Nanobody design against a Lysinibacillus ArsR family regulator

The target is an ArsR family transcriptional regulator from Lysinibacillus, possibly a single domain of it. The site is largely helical, with hydrophobic side chains bordered by polar and acidic ones. All structures and binding effects here are predictions from modelled interfaces, not measurements.

Target sequence: MTQSAVKYDVFQAIADPTRRNILQILAASDRPISNISEHFAISRTAVVKHLKILEQAELISAEKKGREKIYTLHSERLQEIEDWLQRMVEED

Starting nanobody: EVQLVESGGGVVQPGGSLRLSCVASRISPYFPATAWYRQTPGNQRDWLATIGFLGRKNYADSVKGRFTVSRDNAKNTVYLQMNSLRPEDTALYYCRDIISSYWGQGTLVTVSS

In silico complex, binder last:
């Protein structure tokens, strides 16, 4: 049980435009880091930092497959975001 | 920065249909959550429909069963299909990117005989 670990708040994790774009890319399919990095002008190292933040918020996970990590989106945590957004639009 | 452009408004008879489009003019893949609103003169904007990041759709009671929201991710476009239109649906229709709170310019729908 990893209760004491500091996790990123989901909303803090998605506040950055690059991290939102990464989530959109992964919503279409699971991707290795090399594919994710091709979408951005920033360095691969900077992309890896973003991926770490998203992992810490439990929005994505990685599984090593051969020589590469494959990243997968977790829709359950995204449902929390959708629920919050829906309440906001109903309140005007 | 995201720019949103609505289109598809026009004049239609009661009982008719229109399909509105909301196009994101920048190619900037991000967390797409889009809502449709409408506004009549002298009133606040009324929320109508939402399509969230995962494709979940929600509707206001006033339009449920008549309006359908959908998304084509390849075109960065969200649609509002409006069926069985009534004179009370006459309004300026807006789309909104919920996360950034950017609004489009609006497209006018007039339902009259």

Numbering is sequential along each chain rather than by an antibody scheme. Mutations are always in the binder, and each design is made from the current lead, initially the starting nanobody.

1. Proline 32 goes to leucine and alanine 33 to phenylalanine, in CDR1. The proline rests on target Gln24, and the alanine grazes Leu85. Note: the pair is expected to strengthen the complex, and both mutations are kept. In a shifted pose, Leu32 meets target Ile14, Ala15 and Arg20, while Phe33 covers Glu82, Leu85 and Gln86. The larger side chains probably bury more surface.

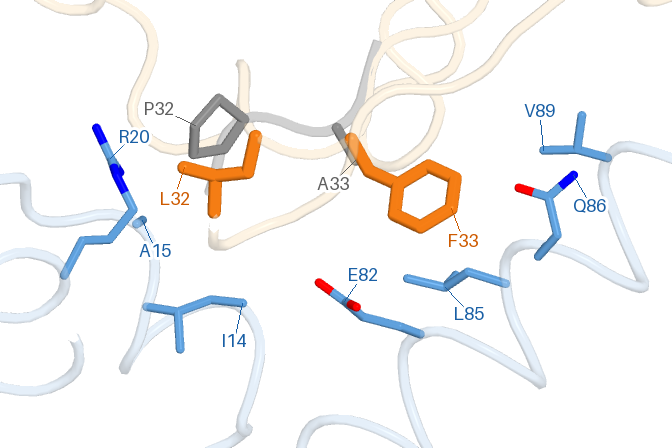
Leu32 and Phe33 near target Ile14, Arg20, Glu82 and Leu85, with old side chains gray, new ones orange and target residues blue. Here and below, any dashes link polar atoms that lie close in one sampled model; the text goes by what most predictions agree on, which may be fewer bonds.

2. Phenylalanine 33 goes to tyrosine and phenylalanine 53, in CDR2, to leucine. The first lies on target Glu82, Leu85 and Gln86, the second on a patch including Phe11, Ile14 and Leu78. This variant is predicted to bind about as well as the current lead, which stays. Tyr33 hydrogen-bonds to target Gln86 and the Glu82 backbone, while Leu53 contacts Leu23, Gln24 and Leu78. Added bonds may offset reduced packing.

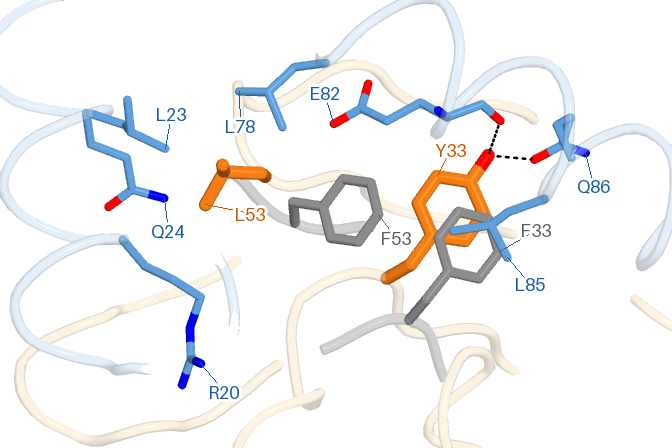
Tyr33 and Leu53 near target Leu23, Leu78, Glu82 and Gln86.

3. Serine 100, a CDR3 residue without steady target contact, goes to leucine. For predicted binding, the mutation is beneficial, and it is carried forward. Leu100 reaches target Ala15, and binder Tyr30 gains contacts with Arg20, Asn21 and Gln24. Added hydrophobic contact may help seat the neighboring loop.

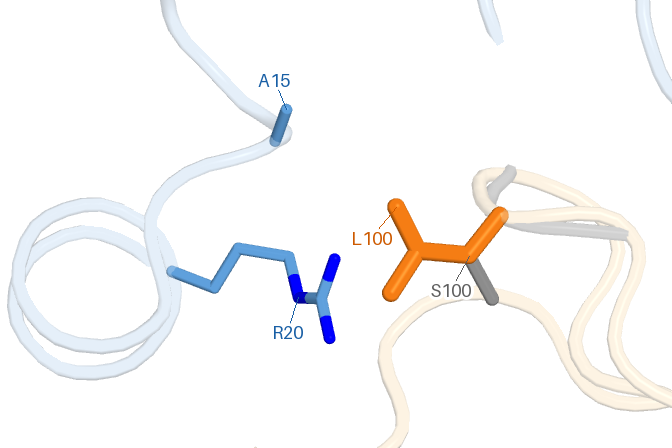
Leu100 near target Ala15 and Arg20.

4. Serine 28 goes to aspartate and tyrosine 30 to proline. The serine skims target Pro17 and Asn21; the tyrosine contacts Asn21 and Gln24 and bonds to Arg20 through its backbone. The pair is expected to leave the complex about unchanged, and is not kept. Asp28 only brushes target Arg20, while Pro30 loses the bond but preserves the packing, which may suffice.

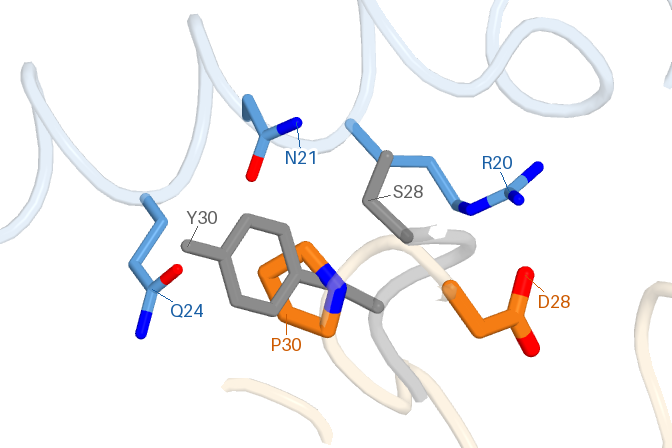
Asp28 and Pro30 near target Arg20, Asn21 and Gln24.

5. Aspartate 97, salt-bridged to target Arg20, goes to serine. This variant is a weaker predicted binder than the current lead. Ser97 finds no steady partner, and binder Tyr30 loses its hold on Arg20, Asn21 and Gln24. The charge pair probably helps position the loops.

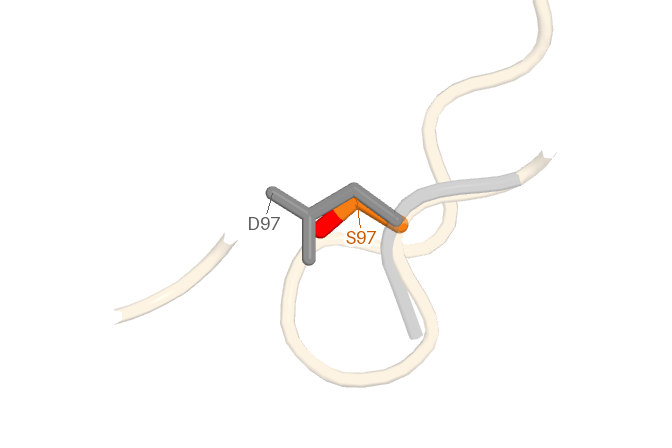
Ser97, with no target residue close enough to draw.

6. Leucine 32 goes to alanine and threonine 50 to glutamine. The leucine lies against target Arg20 and Gln24, and the threonine hydrogen-bonds to Gln86. For predicted binding, the pair is strongly detrimental. No reliable pose emerges, so lost packing and crowding are only possible explanations.

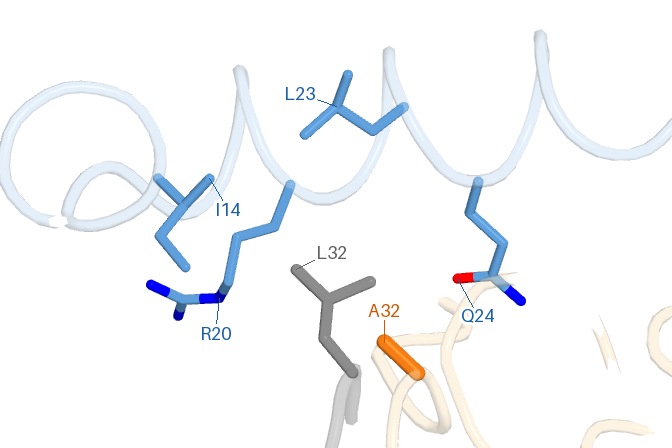
Ala32 near target Ile14, Arg20, Leu23 and Gln24.

7. Glycine 52 goes to glutamine and aspartate 97 to lysine. The glycine grazes target Glu82, and the aspartate pairs with Arg20. Note: these mutations are expected to weaken the complex. Gln52 packs against target Glu82 and bonds to Gln86, but Lys97 has no steady contact. As with serine, losing the salt bridge is a plausible cause.

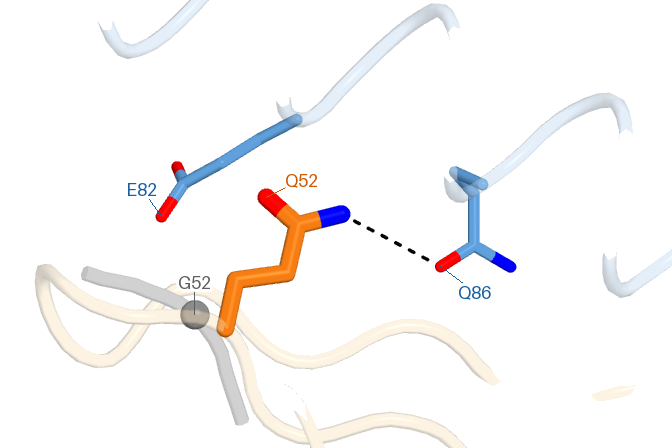
Gln52 near target Glu82 and Gln86.

8. Threonine 50, hydrogen-bonded to target Gln86, goes to histidine. The variant is predicted to bind far more weakly than the current lead, and has no dependable pose. This single mutation suggests that the position has little room beyond a small polar side chain, which also fits the glutamine result.

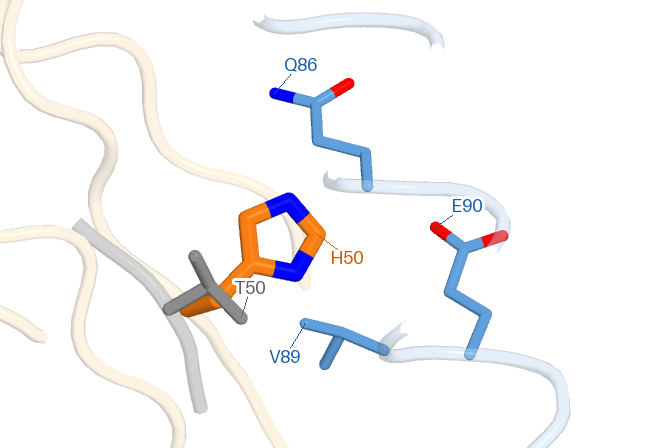
His50 near target Gln86, Val89 and Glu90.

9. Proline 29 goes to tyrosine and isoleucine 98 to leucine. The proline skims target Arg20, and the isoleucine rests on Val89. For predicted binding, the pair is beneficial, and both mutations join the current lead. Tyr29 still only grazes target Arg20, whereas Leu98 spans Leu85 and Val89. Better hydrophobic fit may outweigh polar bonds lost elsewhere, though neither mutation is tested alone.

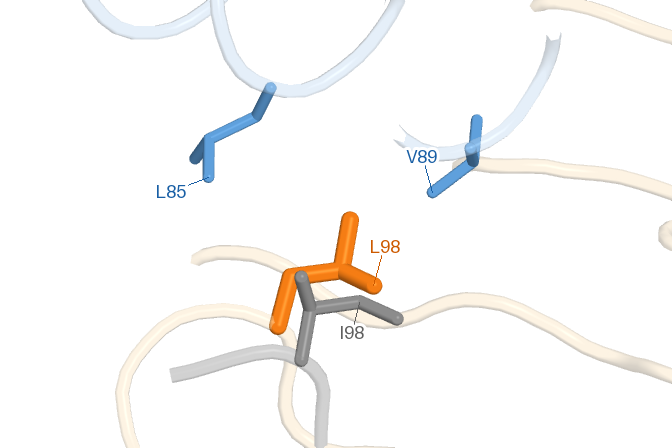
Leu98 near target Leu85 and Val89.

10. Threonine 50 goes to tryptophan and glycine 52 to arginine. The threonine bonds to target Gln86, and the glycine just reaches Glu82. The pair is expected to weaken the complex greatly. Modelling yields no convincing pose, again consistent with crowding at binder position 50, although the arginine may contribute.

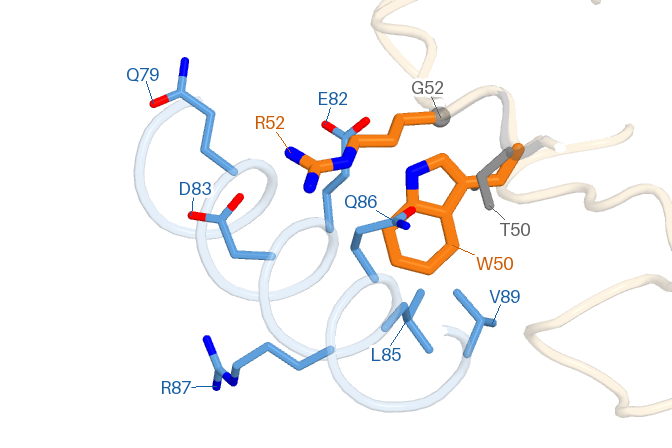
Trp50 and Arg52 overlaid on the earlier pose, near target Glu82, Leu85 and Gln86.

11. Leucine 32 goes to glutamate and arginine 96 to isoleucine. The leucine contacts target Ile14 and Arg20, and the arginine pairs with Asp92. This variant is a far weaker predicted binder than the current lead. Glu32 forms a salt bridge to target Arg20 but leaves Ile14, and Ile96 makes no steady contact. The new bridge apparently cannot repay the lost one and the lost packing.

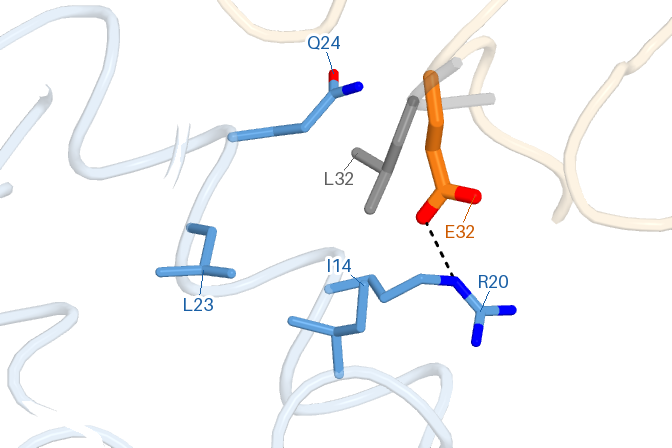
Glu32 near target Ile14, Arg20, Leu23 and Gln24.

12. Serine 28 goes to aspartate and leucine 54 to aspartate. They lightly touch target Pro17 and Leu73, respectively. For predicted binding, the pair is beneficial, and both are retained. The pose shifts: Asp28 meets target His39, Asp54 hydrogen-bonds to Gln79, and binder Tyr30 moves from Arg20 toward Gln24 and Ala28. The new seating seems to outweigh repulsion between Asp54 and target Glu82.

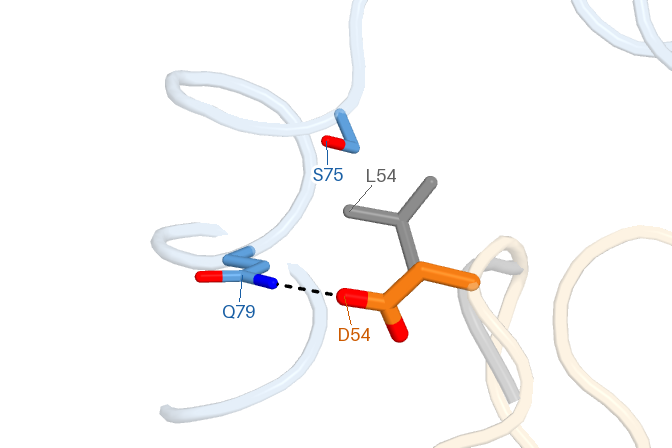
Asp54 near target Ser75 and Gln79.

13. Phenylalanine 31 goes to isoleucine and serine 101 to aspartate. The phenylalanine brushes target Ala27, and the serine has no steady partner. Note: the pair is expected to weaken the complex greatly. Neither replacement holds a target contact, and CDR1 slides back toward target Arg20 and Asn21. Direct contacts do not explain the loss; loop shape may be involved.

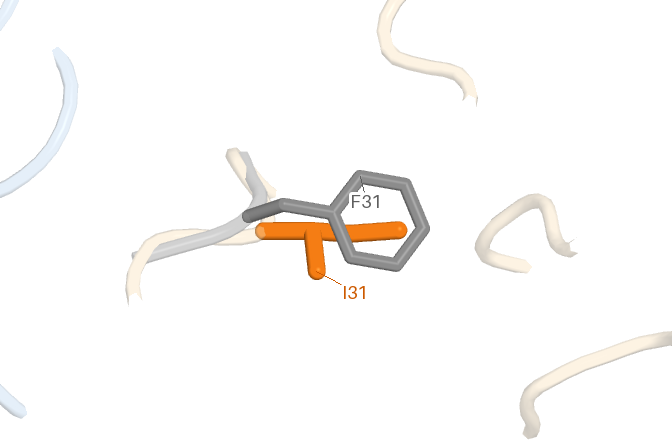
Ile31, with no target residue near enough to show.

14. Phenylalanine 53 goes to leucine and lysine 57 to threonine. The ring now lies on target Ala27, Leu73, Ser75 and Leu78, with its backbone bonded to Glu82; the lysine has no steady contact. The variant is predicted to bind more weakly than the current lead. Leu53 retains only target Leu78, and Thr57 stays unengaged. Leucine, tolerated earlier alongside Tyr33, seems too small for this pose.

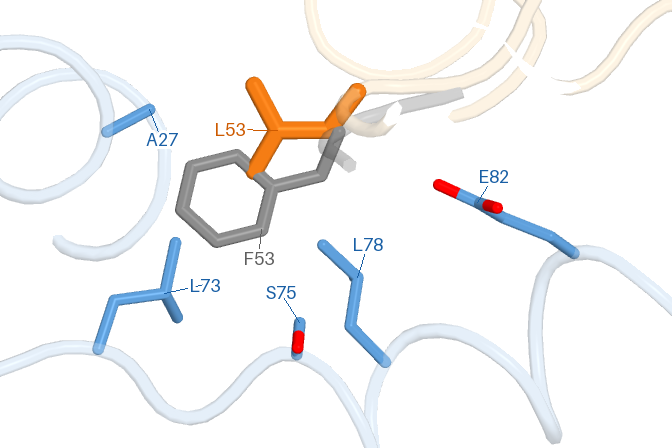
Leu53 near target Ala27, Leu73, Ser75 and Leu78.

15. Phenylalanine 53 goes to leucine, now with serine 101 to aspartate. The ring covers the same target patch, and the serine is unengaged. For predicted binding, the pair is detrimental. Asp101 gains nothing, and Leu53 keeps the backbone bond to target Glu82 yet packs only against Leu78, which points toward lost packing as the cost.

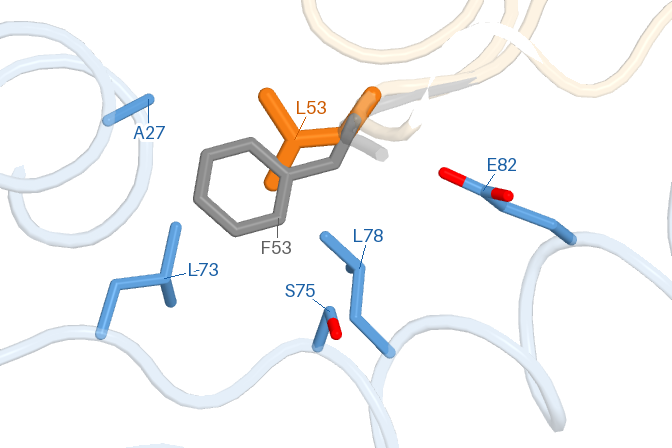
Leu53 near target Leu73, Leu78 and Glu82.

16. Phenylalanine 33 goes to histidine and aspartate 54 to arginine. The ring rests on target Glu82 and Leu85, and the aspartate bonds to Gln79. The pair is expected to weaken the complex severely. The pose shifts, with His33 keeping both neighbors and Arg54 merely skimming target Ser75 and Glu82. No salt bridge replaces the Gln79 bond, and the more polar ring may suit Leu85 less well.

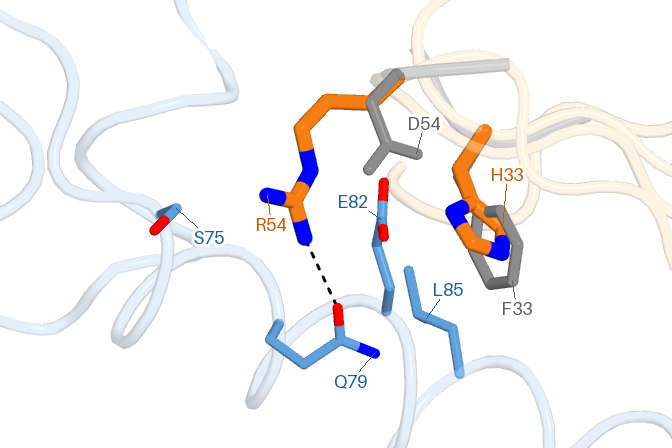
His33 and Arg54 near target Ser75, Gln79, Glu82 and Leu85.

17. Tyrosine 30 goes to methionine and aspartate 54 to tyrosine. Tyr30 contacts target Gln24 and Ala28, and Asp54 bonds to Gln79. This variant is a weaker predicted binder than the current lead. Met30 returns to target Arg20 and Asn21 while keeping Gln24, and Tyr54 lies on Leu73, Ser75 and Leu78. As with arginine, losing the Gln79 bond may unsettle the pose.

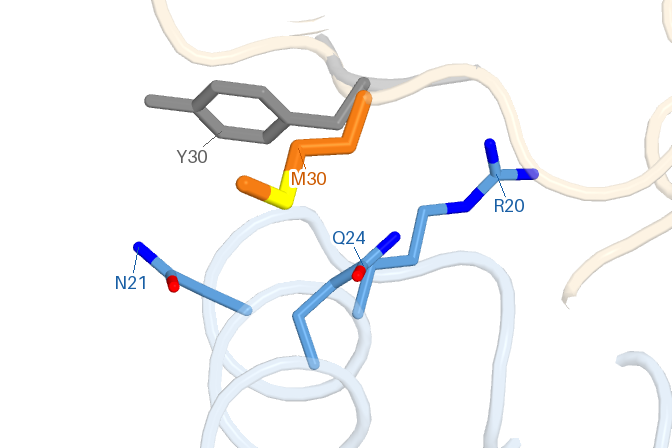
Met30 near target Arg20, Asn21 and Gln24.

18. Phenylalanine 53 goes to leucine and leucine 98 to isoleucine. The ring occupies the target patch around Leu73 and Leu78, and the leucine touches Val89. For predicted binding, the pair is strongly detrimental. Leu53 again packs only against target Leu78, and Ile98 trades Val89 for Leu85. The drop exceeds those of the other Leu53 designs, suggesting that binder position 98 prefers leucine.

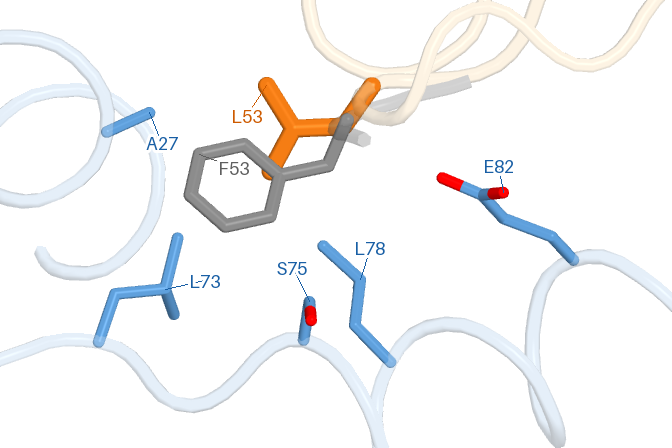
Leu53 near target Ala27, Leu73, Leu78 and Glu82.

19. Aspartate 28 goes to lysine and arginine 56 to tyrosine. The aspartate contacts target His39, and the arginine forms a salt bridge with Asp83. Note: the pair is expected to weaken the complex greatly. No trustworthy pose results; either the charge reversal or the removal of the bridging arginine could be responsible.

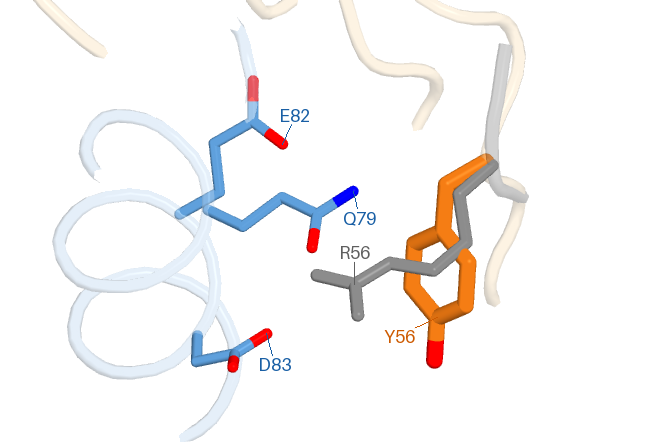
Tyr56 overlaid on the earlier pose, near target Gln79, Glu82 and Asp83.

The best overall is design 12, which has a confidently modelled interface and is predicted to bind far better than the start. It carries Asp28, Tyr29, Leu32, Phe33, Asp54, Leu98 and Leu100.

Final sequence: EVQLVESGGGVVQPGGSLRLSCVASRIDYYFLFTAWYRQTPGNQRDWLATIGFDGRKNYADSVKGRFTVSRDNAKNTVYLQMNSLRPEDTALYYCRDLILSYWGQGTLVTVSS

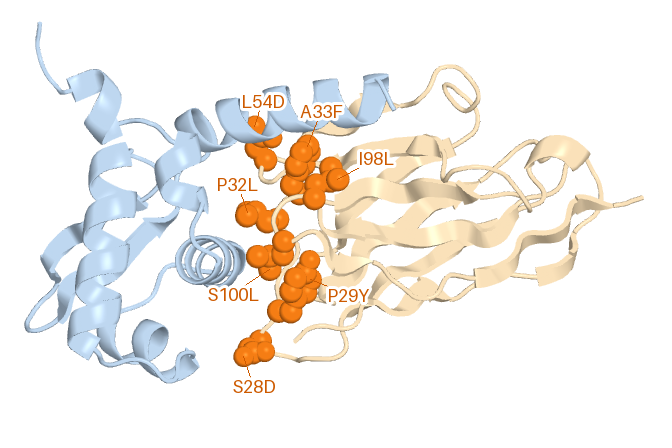
The final complex, with the target pale blue, the binder pale orange and mutated side chains as orange spheres.

The predictions favor large hydrophobic side chains across the site: binder Leu32 on target Leu23 and Leu78, Phe33 on Glu82 and Leu85, Phe53 around Leu73, and Trp47 and Leu98 on Val89. Binder Tyr30 covers target Gln24 and Ala28, and Leu100 finishes against Arg20 and Asn21.

They also favor specific polar partners: binder Thr50 for target Gln86, Asp54 for Gln79, Arg56 for Asp83 and Asp28 beside His39. Binder Asp97 is worth keeping, although its bridge to target Arg20 is seen only in earlier poses.

The modelling argues most directly against enlarging binder position 50 or removing the acid at 97. With less certainty, since the mutations come in pairs, it disfavors a small or charged residue at 32, replacing Phe31, and shrinking Phe53 in the final pose.